The target was a TraR/DksA family transcriptional regulator from Intrasporangiaceae, possibly a single domain of the full protein. Its binding site brought together two stretches of the chain that lie far apart in sequence.

Target sequence: MAAPRKSAAKKAASKPAGGGKSLSAKELAALRAEIEEDIAQLEAEIEAAEADLLAMLQEGADGAGDDQADAGAKTYEREQEISLANNARELLDQNRRALERMDDGSYGICENCGNPIGKLRLQAAPRATLCMPCKTKQERR

The starting design was a minibinder of 87 residues: GDDEDNAGLPGLHIRASSPELRPIADYIRAIYREAREMGFEPATYLKIFRMNVANEYPEAKYRVVRRNGRDYLILDYEGNTLEIRVQ

A model of the two together, with the target as the first chain:
């Protein structure tokens, strides 16, 4: 069977190549590097948030004399740190799954329809699992 | 006349130190046009420009600078400078 992606319609080889089609090996490597850098940053953010939460817990252990305004401010601050950590963990998981898809060869293929997700969409959102049409359909329910 | 695209690319500002950078500027305009049709968030455009220019012009050097609360992508290529801002 012919390899359909390698079609002779590559007369659009005028530079620069447009942004709508398959990723070159160099472009894939660049996206991998972006994801790996994001993972490292997210791991650092999670570690910092966990250290801050531990410090807040240790400060609250003395239990003395907080008035209501002070207790409210500390509760808000604690909830902000928890929210940051949870968001970072979700993003970290998404990035790790993107690396797994690169390793198993499925990166850049829409999980719903099987069409290519597209270079520009992956550059803007390296963790994307759906092409734009399927993403739009999912959000409508 | 009326046939020309009048640089109807709202929010994209490109400044070149030399007309020799026109091919890169035109490439960035094409990327911007496509990304706008796809509805990308404006915060992603400078990254998309950098990644695509790096693939086509590997000798180019890039930096992002922040001025007056705005990010600029600065491209240096063969002694000339291209300055790109989105907004």
């Amino acid at each position: 069977m012919a390899a359909p992606r390698k079609s002779a319609a590559k007369k659009a080889a005028s530079k620069p190549a447009g942004g709508g089609k398959s990723l070159s090996a160099k472009e894939l490597a660049a996206l991998r590097a972006e994801i790996e850098e994001d993972i490292a940053q997210l791991e650092a953010e999670i570690e910092a948030a966990e250290a801050d939460l531990l410090a807040m817990l240790q400060e609250g252990a003395d239990g003395a004399g907080d008035d209501q305004a002070d207790a409210g401010a500390k509760t808000y601050e604690r909830e902000q740190e928890i929210s940051l950590a949870n968001n970072a963990r979700e993003l970290l998981d998404q990035n790790r799954r993107a690396l797994e898809r690169m390793d198993d060869g499925s990166y850049g293929i829409c999980e719903n329809c099987g069409n290519p997700i597209g270079k520009l969409r992956l550059q803007a959102a390296p963790r994307a699992t759906l092409c734009m049409p399927c993403k739009t359909k999912q959000e409508r329910r | 006349g009326d046939d020309e695209d009048n640089a109807g690319l709202p929010g994209l500002h490109i400044r070149a130190s030399s007309p020799e950078l026109r091919p890169i500027a035109d490439y960035i305009r094409a990327i911007y046009r496509e990304a706008r049709e796809m509805g990308f968030e404006p915060a992603t455009y400078l990254k998309i420009f950098r990644m695509n220019v790096a693939n086509e012009y590997p000798e180019a050097k890039y930096r992002v600078v922040r001025r007056n609360g705005r990010d600029y992508l600065i491209l240096d290529y063969e002694g000339n400078t291209l300055e790109i801002r989105v907004q």

One side of the target's site was a helical face bearing K26, E27, A30, L31 and E34. The other comprised the helical residues K119, L120, R121, Q123, A124 and M132, and loops contributed G19, G20 and P126. The binder approached with its first two helices and the loop between them. Both chains had a glutamate at position 34.

Nothing was measured at the bench: every structure and outcome described here was computed. Each mutant was made from the current lead, initially the starting design, and compared with it. All edits were in the binder.

## Mutant 1: T44F

With T44F, in the binder's second helix, predicted affinity decreased relative to the current lead. Threonine had rested against target A124, and phenylalanine did the same, while binder M38 gained contact with target L120. The much larger ring found no additional partner, suggesting that bulk was of little use here. The edit was dropped.

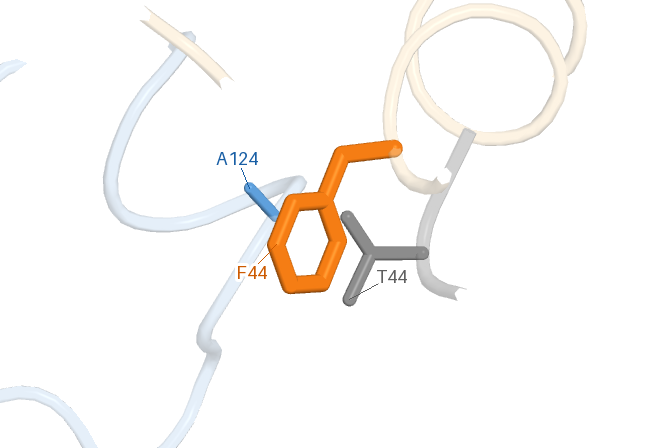
T44F beside target A124, with the old side chain in gray, the new one in orange and target residues in blue. Here and below, any dashes link polar atoms that lie close in one sampled model; the text counts only contacts that most of the models share.

## Mutant 2: I48Y

I48Y, one turn further along that helix, was predicted to weaken binding greatly. Isoleucine had lain against target Q123 and A124, whereas the mutant could not be placed reliably on the target. A long, rigid tyrosine was probably too large for this space. Isoleucine stayed.

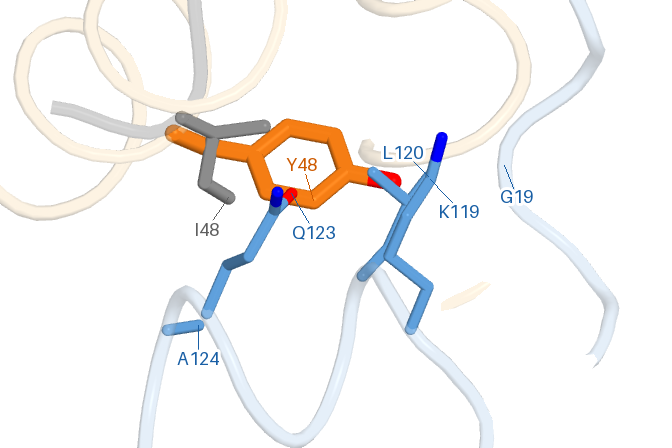
I48Y, laid onto the earlier design's pose, near target K119, L120, Q123 and A124.

## Mutant 3: E34P

The E34P mutant, altered in the first helix, was judged by the model to bind worse than the current lead. The binder's glutamate had leaned on target L120, but proline kept no stable contact. Binder A35 took up L120 and other contacts formed, while binder N52 lost its hydrogen bond to target K119, and F40 and I48 lost some packing. Proline lacks a backbone amide hydrogen and may have distorted the helix. It was not kept.

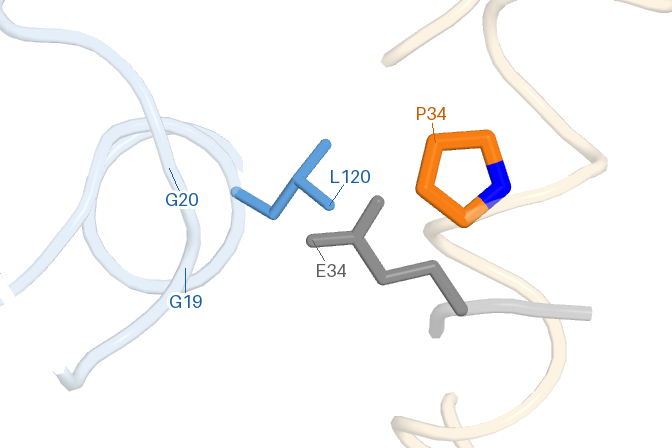
E34P with target G19, G20 and L120.

## Mutant 4: D5P and F40Y

With D5P in an early loop and F40Y in the loop between the helices, the expected grip on the target was looser than before. D5 had had no consistent partner, while F40 had covered target L120, R121 and A124. The mutant's placement was uncertain. Tyrosine's hydroxyl may have been awkward to bury there, but its effect could not be separated from that of the proline. Both edits were discarded.

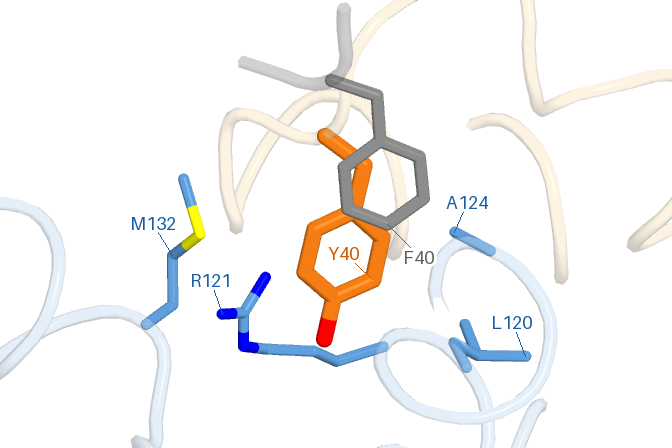
F40Y with target L120, R121, A124 and M132.

## Mutant 5: A54V

The model suggested that A54V, in the second helix, enhanced recognition of the target. Alanine had only grazed target K26, and valine made no lasting target contact, but the neighbouring binder N55 now settled against K26. Any benefit was therefore probably indirect, perhaps a small adjustment of this part of the helix. The mutant became the current lead.

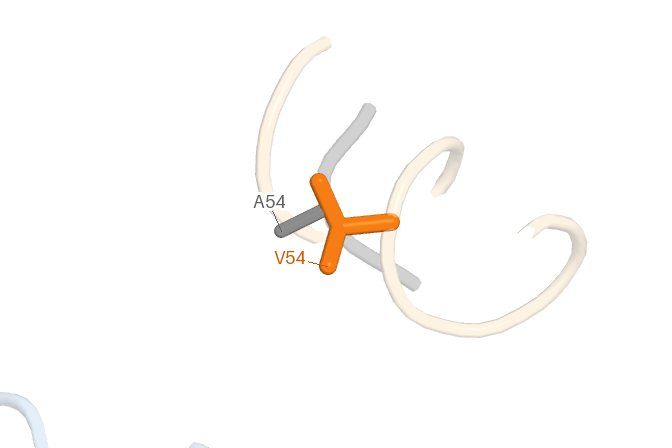
A54V, with no target residue close enough to be drawn.

## Mutant 6: T44F

When T44F was tried on the lead carrying V54, the complex was predicted to bind less tightly than that lead. Phenylalanine again kept threonine's contact with target A124, and binder M38 again reached target L120. This time binder I48 lost its packing against target Q123 and A124, as though the ring had propped the helix away. Threonine was retained.

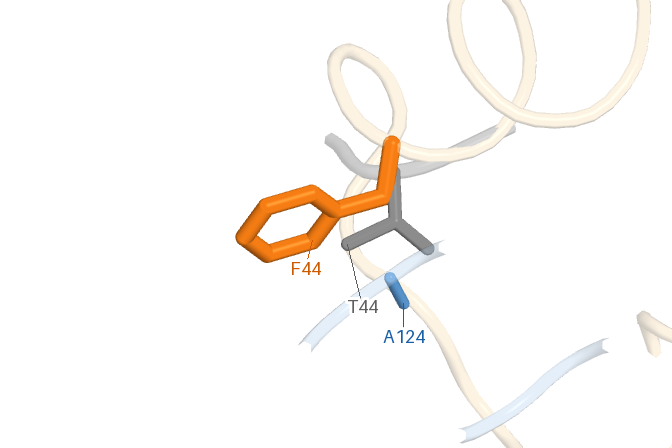
T44F beside target A124.

## Mutant 7: M38I

With M38I, in the first helix, computed affinity increased over the current lead. Methionine had brushed target L120 and M132; isoleucine brushed L120 and R121, and binder I48 lost contact with target A124. These contacts did not explain the gain, although a shorter, less flexible side chain may have been easier to settle beside the hydrophobic L120. I38 joined V54 in the lead.

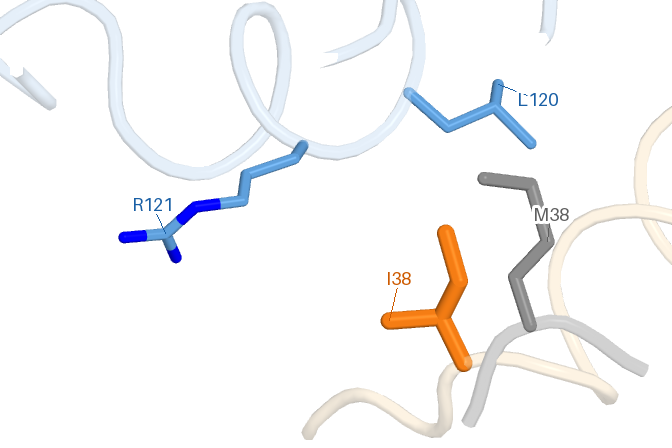
M38I near target L120 and R121, with the old binder laid onto the new pose.

## Mutant 8: K47Q and I48L

K47Q and I48L, adjacent in the second helix, were together predicted to weaken binding sharply. K47 had donated a hydrogen bond to the backbone of target Q123, and I48 had lightly touched target L120, Q123 and A124. No dependable arrangement emerged for the mutant. Either the lost positive charge or the relocated branch of leucine could have been responsible, and neither edit was kept.

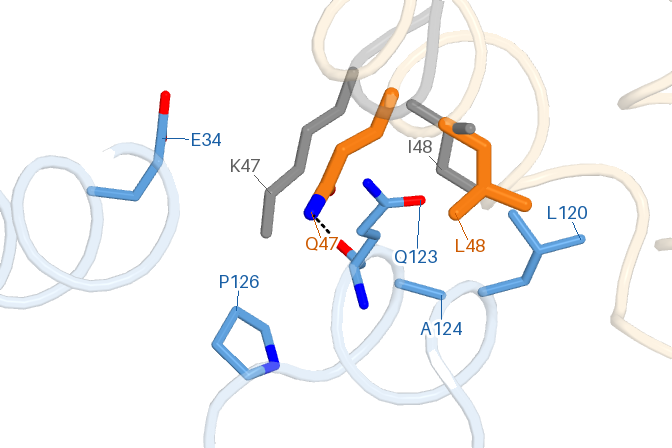
K47Q and I48L among target E34, L120, Q123, A124 and P126.

## Mutant 9: A35I

The A35I mutant, altered in the first helix, was rated far worse than the current lead in predicted binding. Alanine had only skimmed target L120, whereas isoleucine pressed against it, as did binder I31. Across the site, binder K47 replaced R50 in the salt bridge to target E34, M51 lost contact with that glutamate, and N55 lost its backbone hydrogen bond to target K26. The added bulk may have improved local packing at the expense of the overall fit. Alanine stayed.

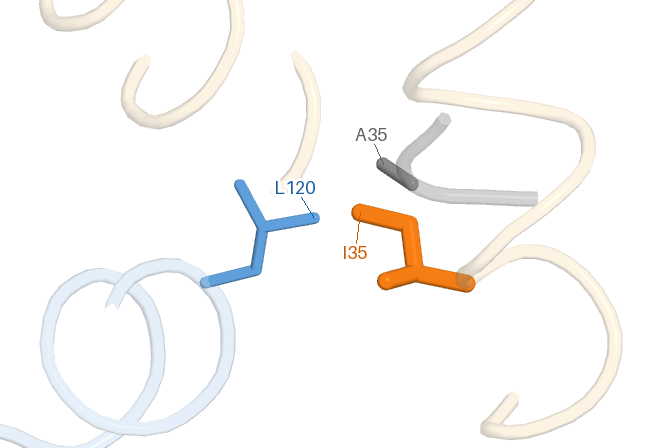
A35I beside target L120.

## Mutant 10: K47Y

With K47Y, in the second helix, the modelled grip was much looser than before. Lysine's hydrogen bond to the backbone of target Q123 gave way to one between tyrosine and target E34. A neutral, rigid ring was apparently a poor substitute for a flexible cation between a backbone carbonyl and an acidic side chain. The lead was unchanged.

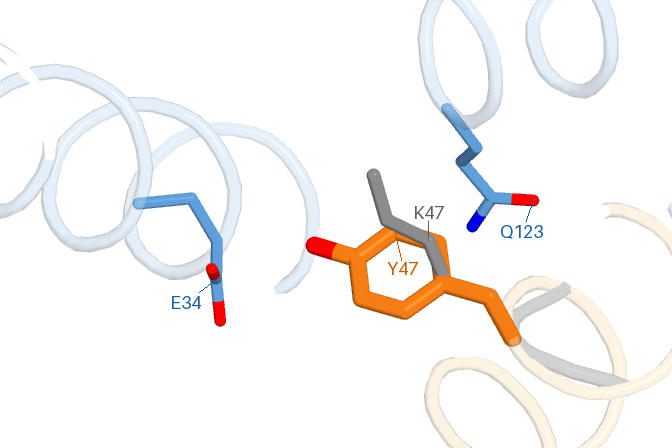
K47Y near target E34 and Q123, with the old binder laid onto the new pose.

## Mutant 11: I48V

The model suggested that I48V, in the second helix, had little effect on recognition. Isoleucine had made glancing contact with target L120, Q123 and A124, and valine nestled against the latter two. Binder K47 gained a hydrogen bond to the backbone of target A124 and a salt bridge to target E34, which binder R50 and M51 released. A smaller β-branched residue thus seemed to fit, but without advantage, so isoleucine remained.

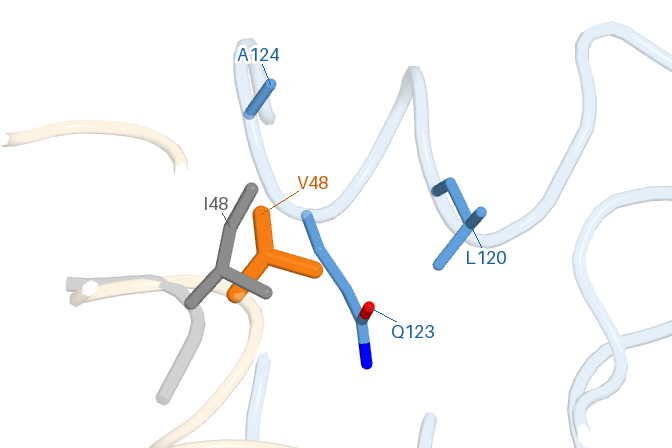
I48V with target L120, Q123 and A124.

## Mutant 12: I48F

The complex carrying I48F at the same helical position was expected to bind far less tightly than the current lead. In place of isoleucine's light contacts with target L120, Q123 and A124, there was no trustworthy binding geometry. Phenylalanine thus fared like tyrosine, pointing to the ring's size and shape more than to the hydroxyl. The edit was set aside.

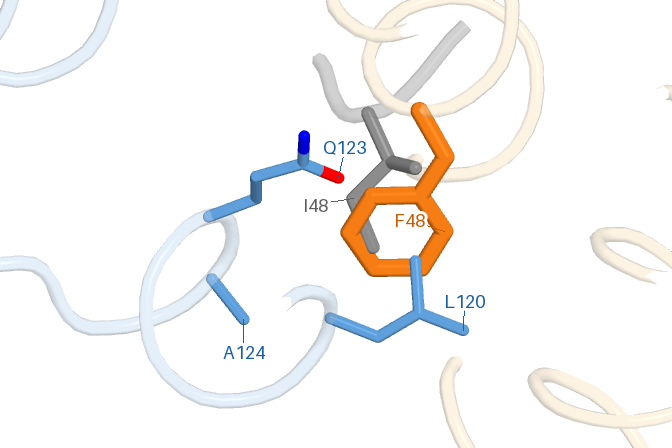
I48F with target L120, Q123 and A124.

## Mutant 13: E34D and K47Q

With E34D in the first helix and K47Q in the second, predicted affinity fell far below that of the current lead. The shorter aspartate scarcely reached target L120, against which glutamate had lain. Glutamine preserved the hydrogen bond to the backbone of target Q123, so that bond alone did not secure the complex. The loss could not be assigned to either edit, and both were dropped.

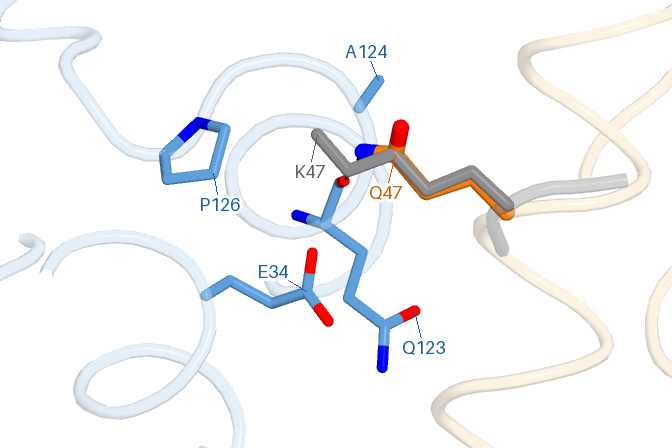
K47Q with target E34, Q123, A124 and P126.

## Mutant 14: M51L

M51L, in the second helix, was predicted to leave binding about as it was. Methionine had spanned target A30, L31, E34 and Q123, while leucine reached only E34 and Q123. Binder K47 meanwhile gained packing and a backbone hydrogen bond at target A124, which may have offset the lost reach. Methionine stayed in the lead.

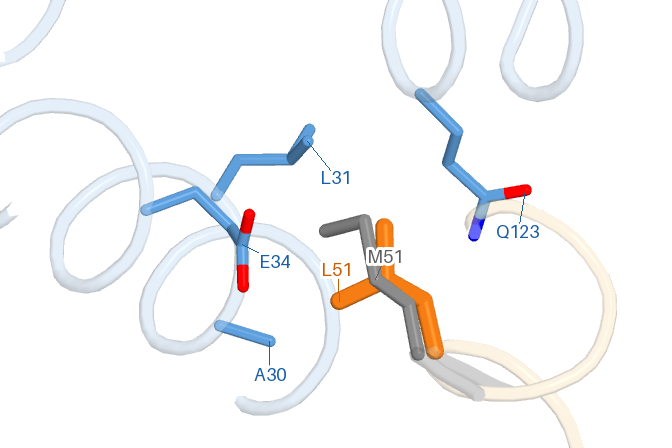
M51L with target A30, L31, E34 and Q123.

## Mutant 15: K47V

The K47V mutant, altered in the second helix, was judged far worse than the current lead in computed binding. Lysine had bonded to the backbone of target Q123, and with valine the model could not settle on a position for the binder. Valine is short and cannot donate a side-chain hydrogen bond; like tyrosine, it also lacks the charge that probably suited this spot. Lysine was retained.

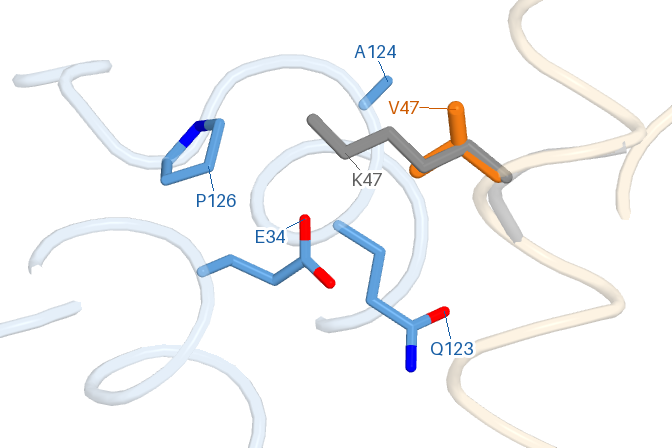
K47V, laid onto the earlier design's pose, near target E34, Q123, A124 and P126.

## Mutant 16: E34Q

With E34Q, in the binder's first helix, the predicted grip was much looser than before. Glutamine only brushed target L120, where the nearly identically shaped glutamate had packed. So small a change in contact hardly explained the loss. The negative charge may have complemented the basic target surface around K119 and R121, although no salt bridge was seen. Glutamate stayed.

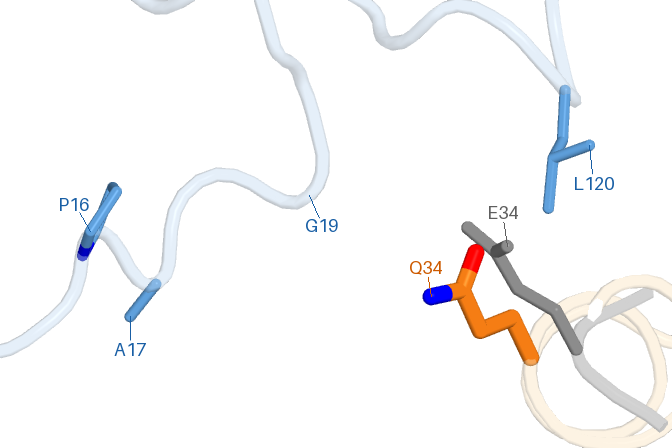
E34Q with target P16, A17, G19 and L120.

## Mutant 17: F40L and E56Q

The model suggested that F40L, in the connecting loop, and E56Q, in the second helix, together enhanced recognition. In the lead, F40 had rested on target A124; leucine instead met target L120, R121 and M132, and the binder shifted on the site. Binder I31 reached L120, and K47 packed against A124 and formed a salt bridge with target E34, which R50 and M51 released.

Position 56 had no persistent target contact before or after. Leucine's fit to the hydrophobic patch was a plausible cause, but removing a negative charge could also have mattered, and neither edit was tested alone. Both entered the lead.

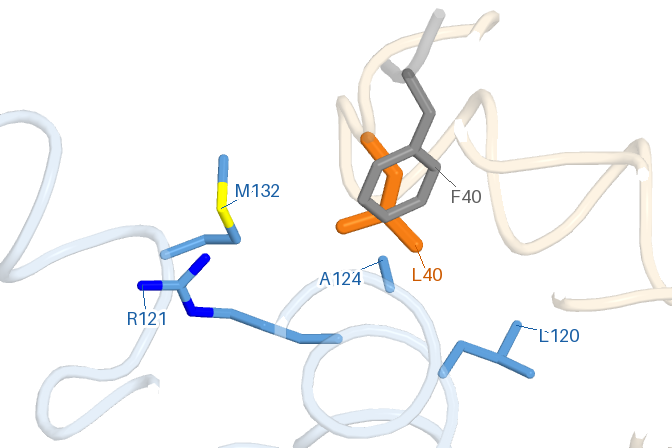
F40L near target L120, R121, A124 and M132, with the old binder laid onto the new pose.

## Mutant 18: I38M and K47G

The complex carrying I38M in the first helix and K47G in the second was predicted to bind far less tightly than the current lead. I38 had by now covered target L120 and M132, and methionine kept only L120. Glycine gave up lysine's salt bridge to target E34, its packing on A124 and its hydrogen bonds to the backbone of Q123 and A124.

Binder R50 and M51 returned to target E34, but M51 lost target A30 and N55 lost its hydrogen bond to target E27. Earlier single edits had favored both isoleucine at 38 and lysine at 47, so both changes probably contributed. Neither was kept.

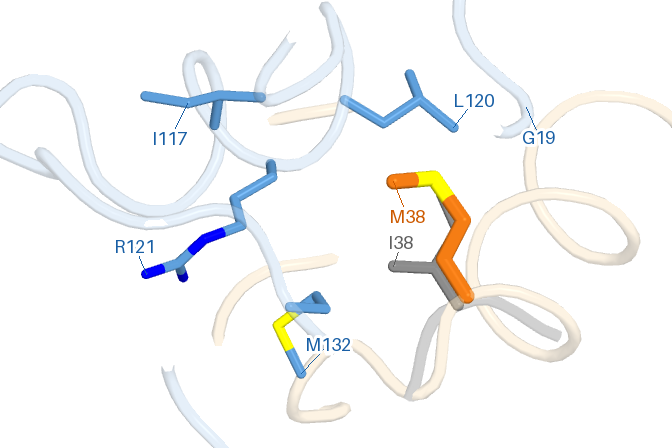
I38M with target L120, R121 and M132.

## Mutant 19: Y32F

With Y32F, in the first helix, predicted affinity roughly matched that of the current lead. Neither ring engaged the target consistently, so the hydroxyl appeared to matter little. Binder M51 lost contact with target A30 at no evident cost. The edit was not carried forward.

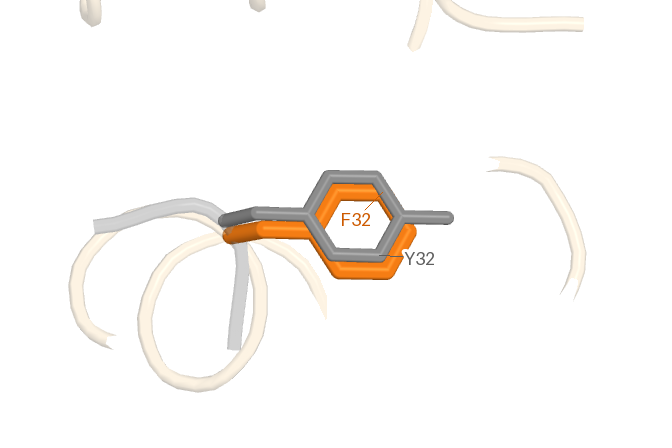
Y32F, with no target residue near enough to be drawn.

## The resulting design

The best design overall was mutant 17, which carried M38I, F40L, A54V and E56Q. It was predicted to bind far better than the starting design, and its interface was modelled with confidence.

Final sequence: GDDEDNAGLPGLHIRASSPELRPIADYIRAIYREAREIGLEPATYLKIFRMNVVNQYPEAKYRVVRRNGRDYLILDYEGNTLEIRVQ

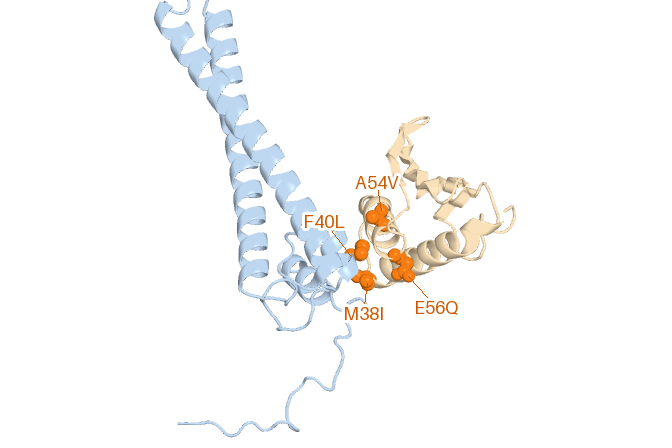
The whole final complex, with the target in pale blue, the binder in pale orange and side chains that differ from the start as orange spheres.

## What the predictions favored

Around target L120, the predictions favored a cluster of binder I31, E34, I38 and L40, with the last two extending to target M132. Isoleucine was preferred to methionine at 38, while leucine at 40 was supported only in company with E56Q. Binder position 34 did best as glutamate, with proline and glutamine both unfavorable.

At target Q123 and A124, the predictions favored a long, positively charged side chain at binder position 47. In the final model, lysine bonded to the backbone of both residues and paired with target E34, and every mutant that replaced it was predicted to bind far worse. Its neighbours were best kept compact: threonine at 44, and isoleucine or valine at 48.

Position 51 accepted either methionine or leucine, with methionine reaching target A30 and L31. Polar residues completed the interface, binder N52 bonding to target K119 and Q123, and N55 to target K26 and E27, although neither was varied. Valine was favored at 54 despite having no steady target contact.

The changes to avoid were aromatic rings at 44 and 48, the bulk of isoleucine at 35, and the loss of binder E34 or K47. The predictions favored side chains that fitted the available space, and an extra local contact did not by itself make a better design.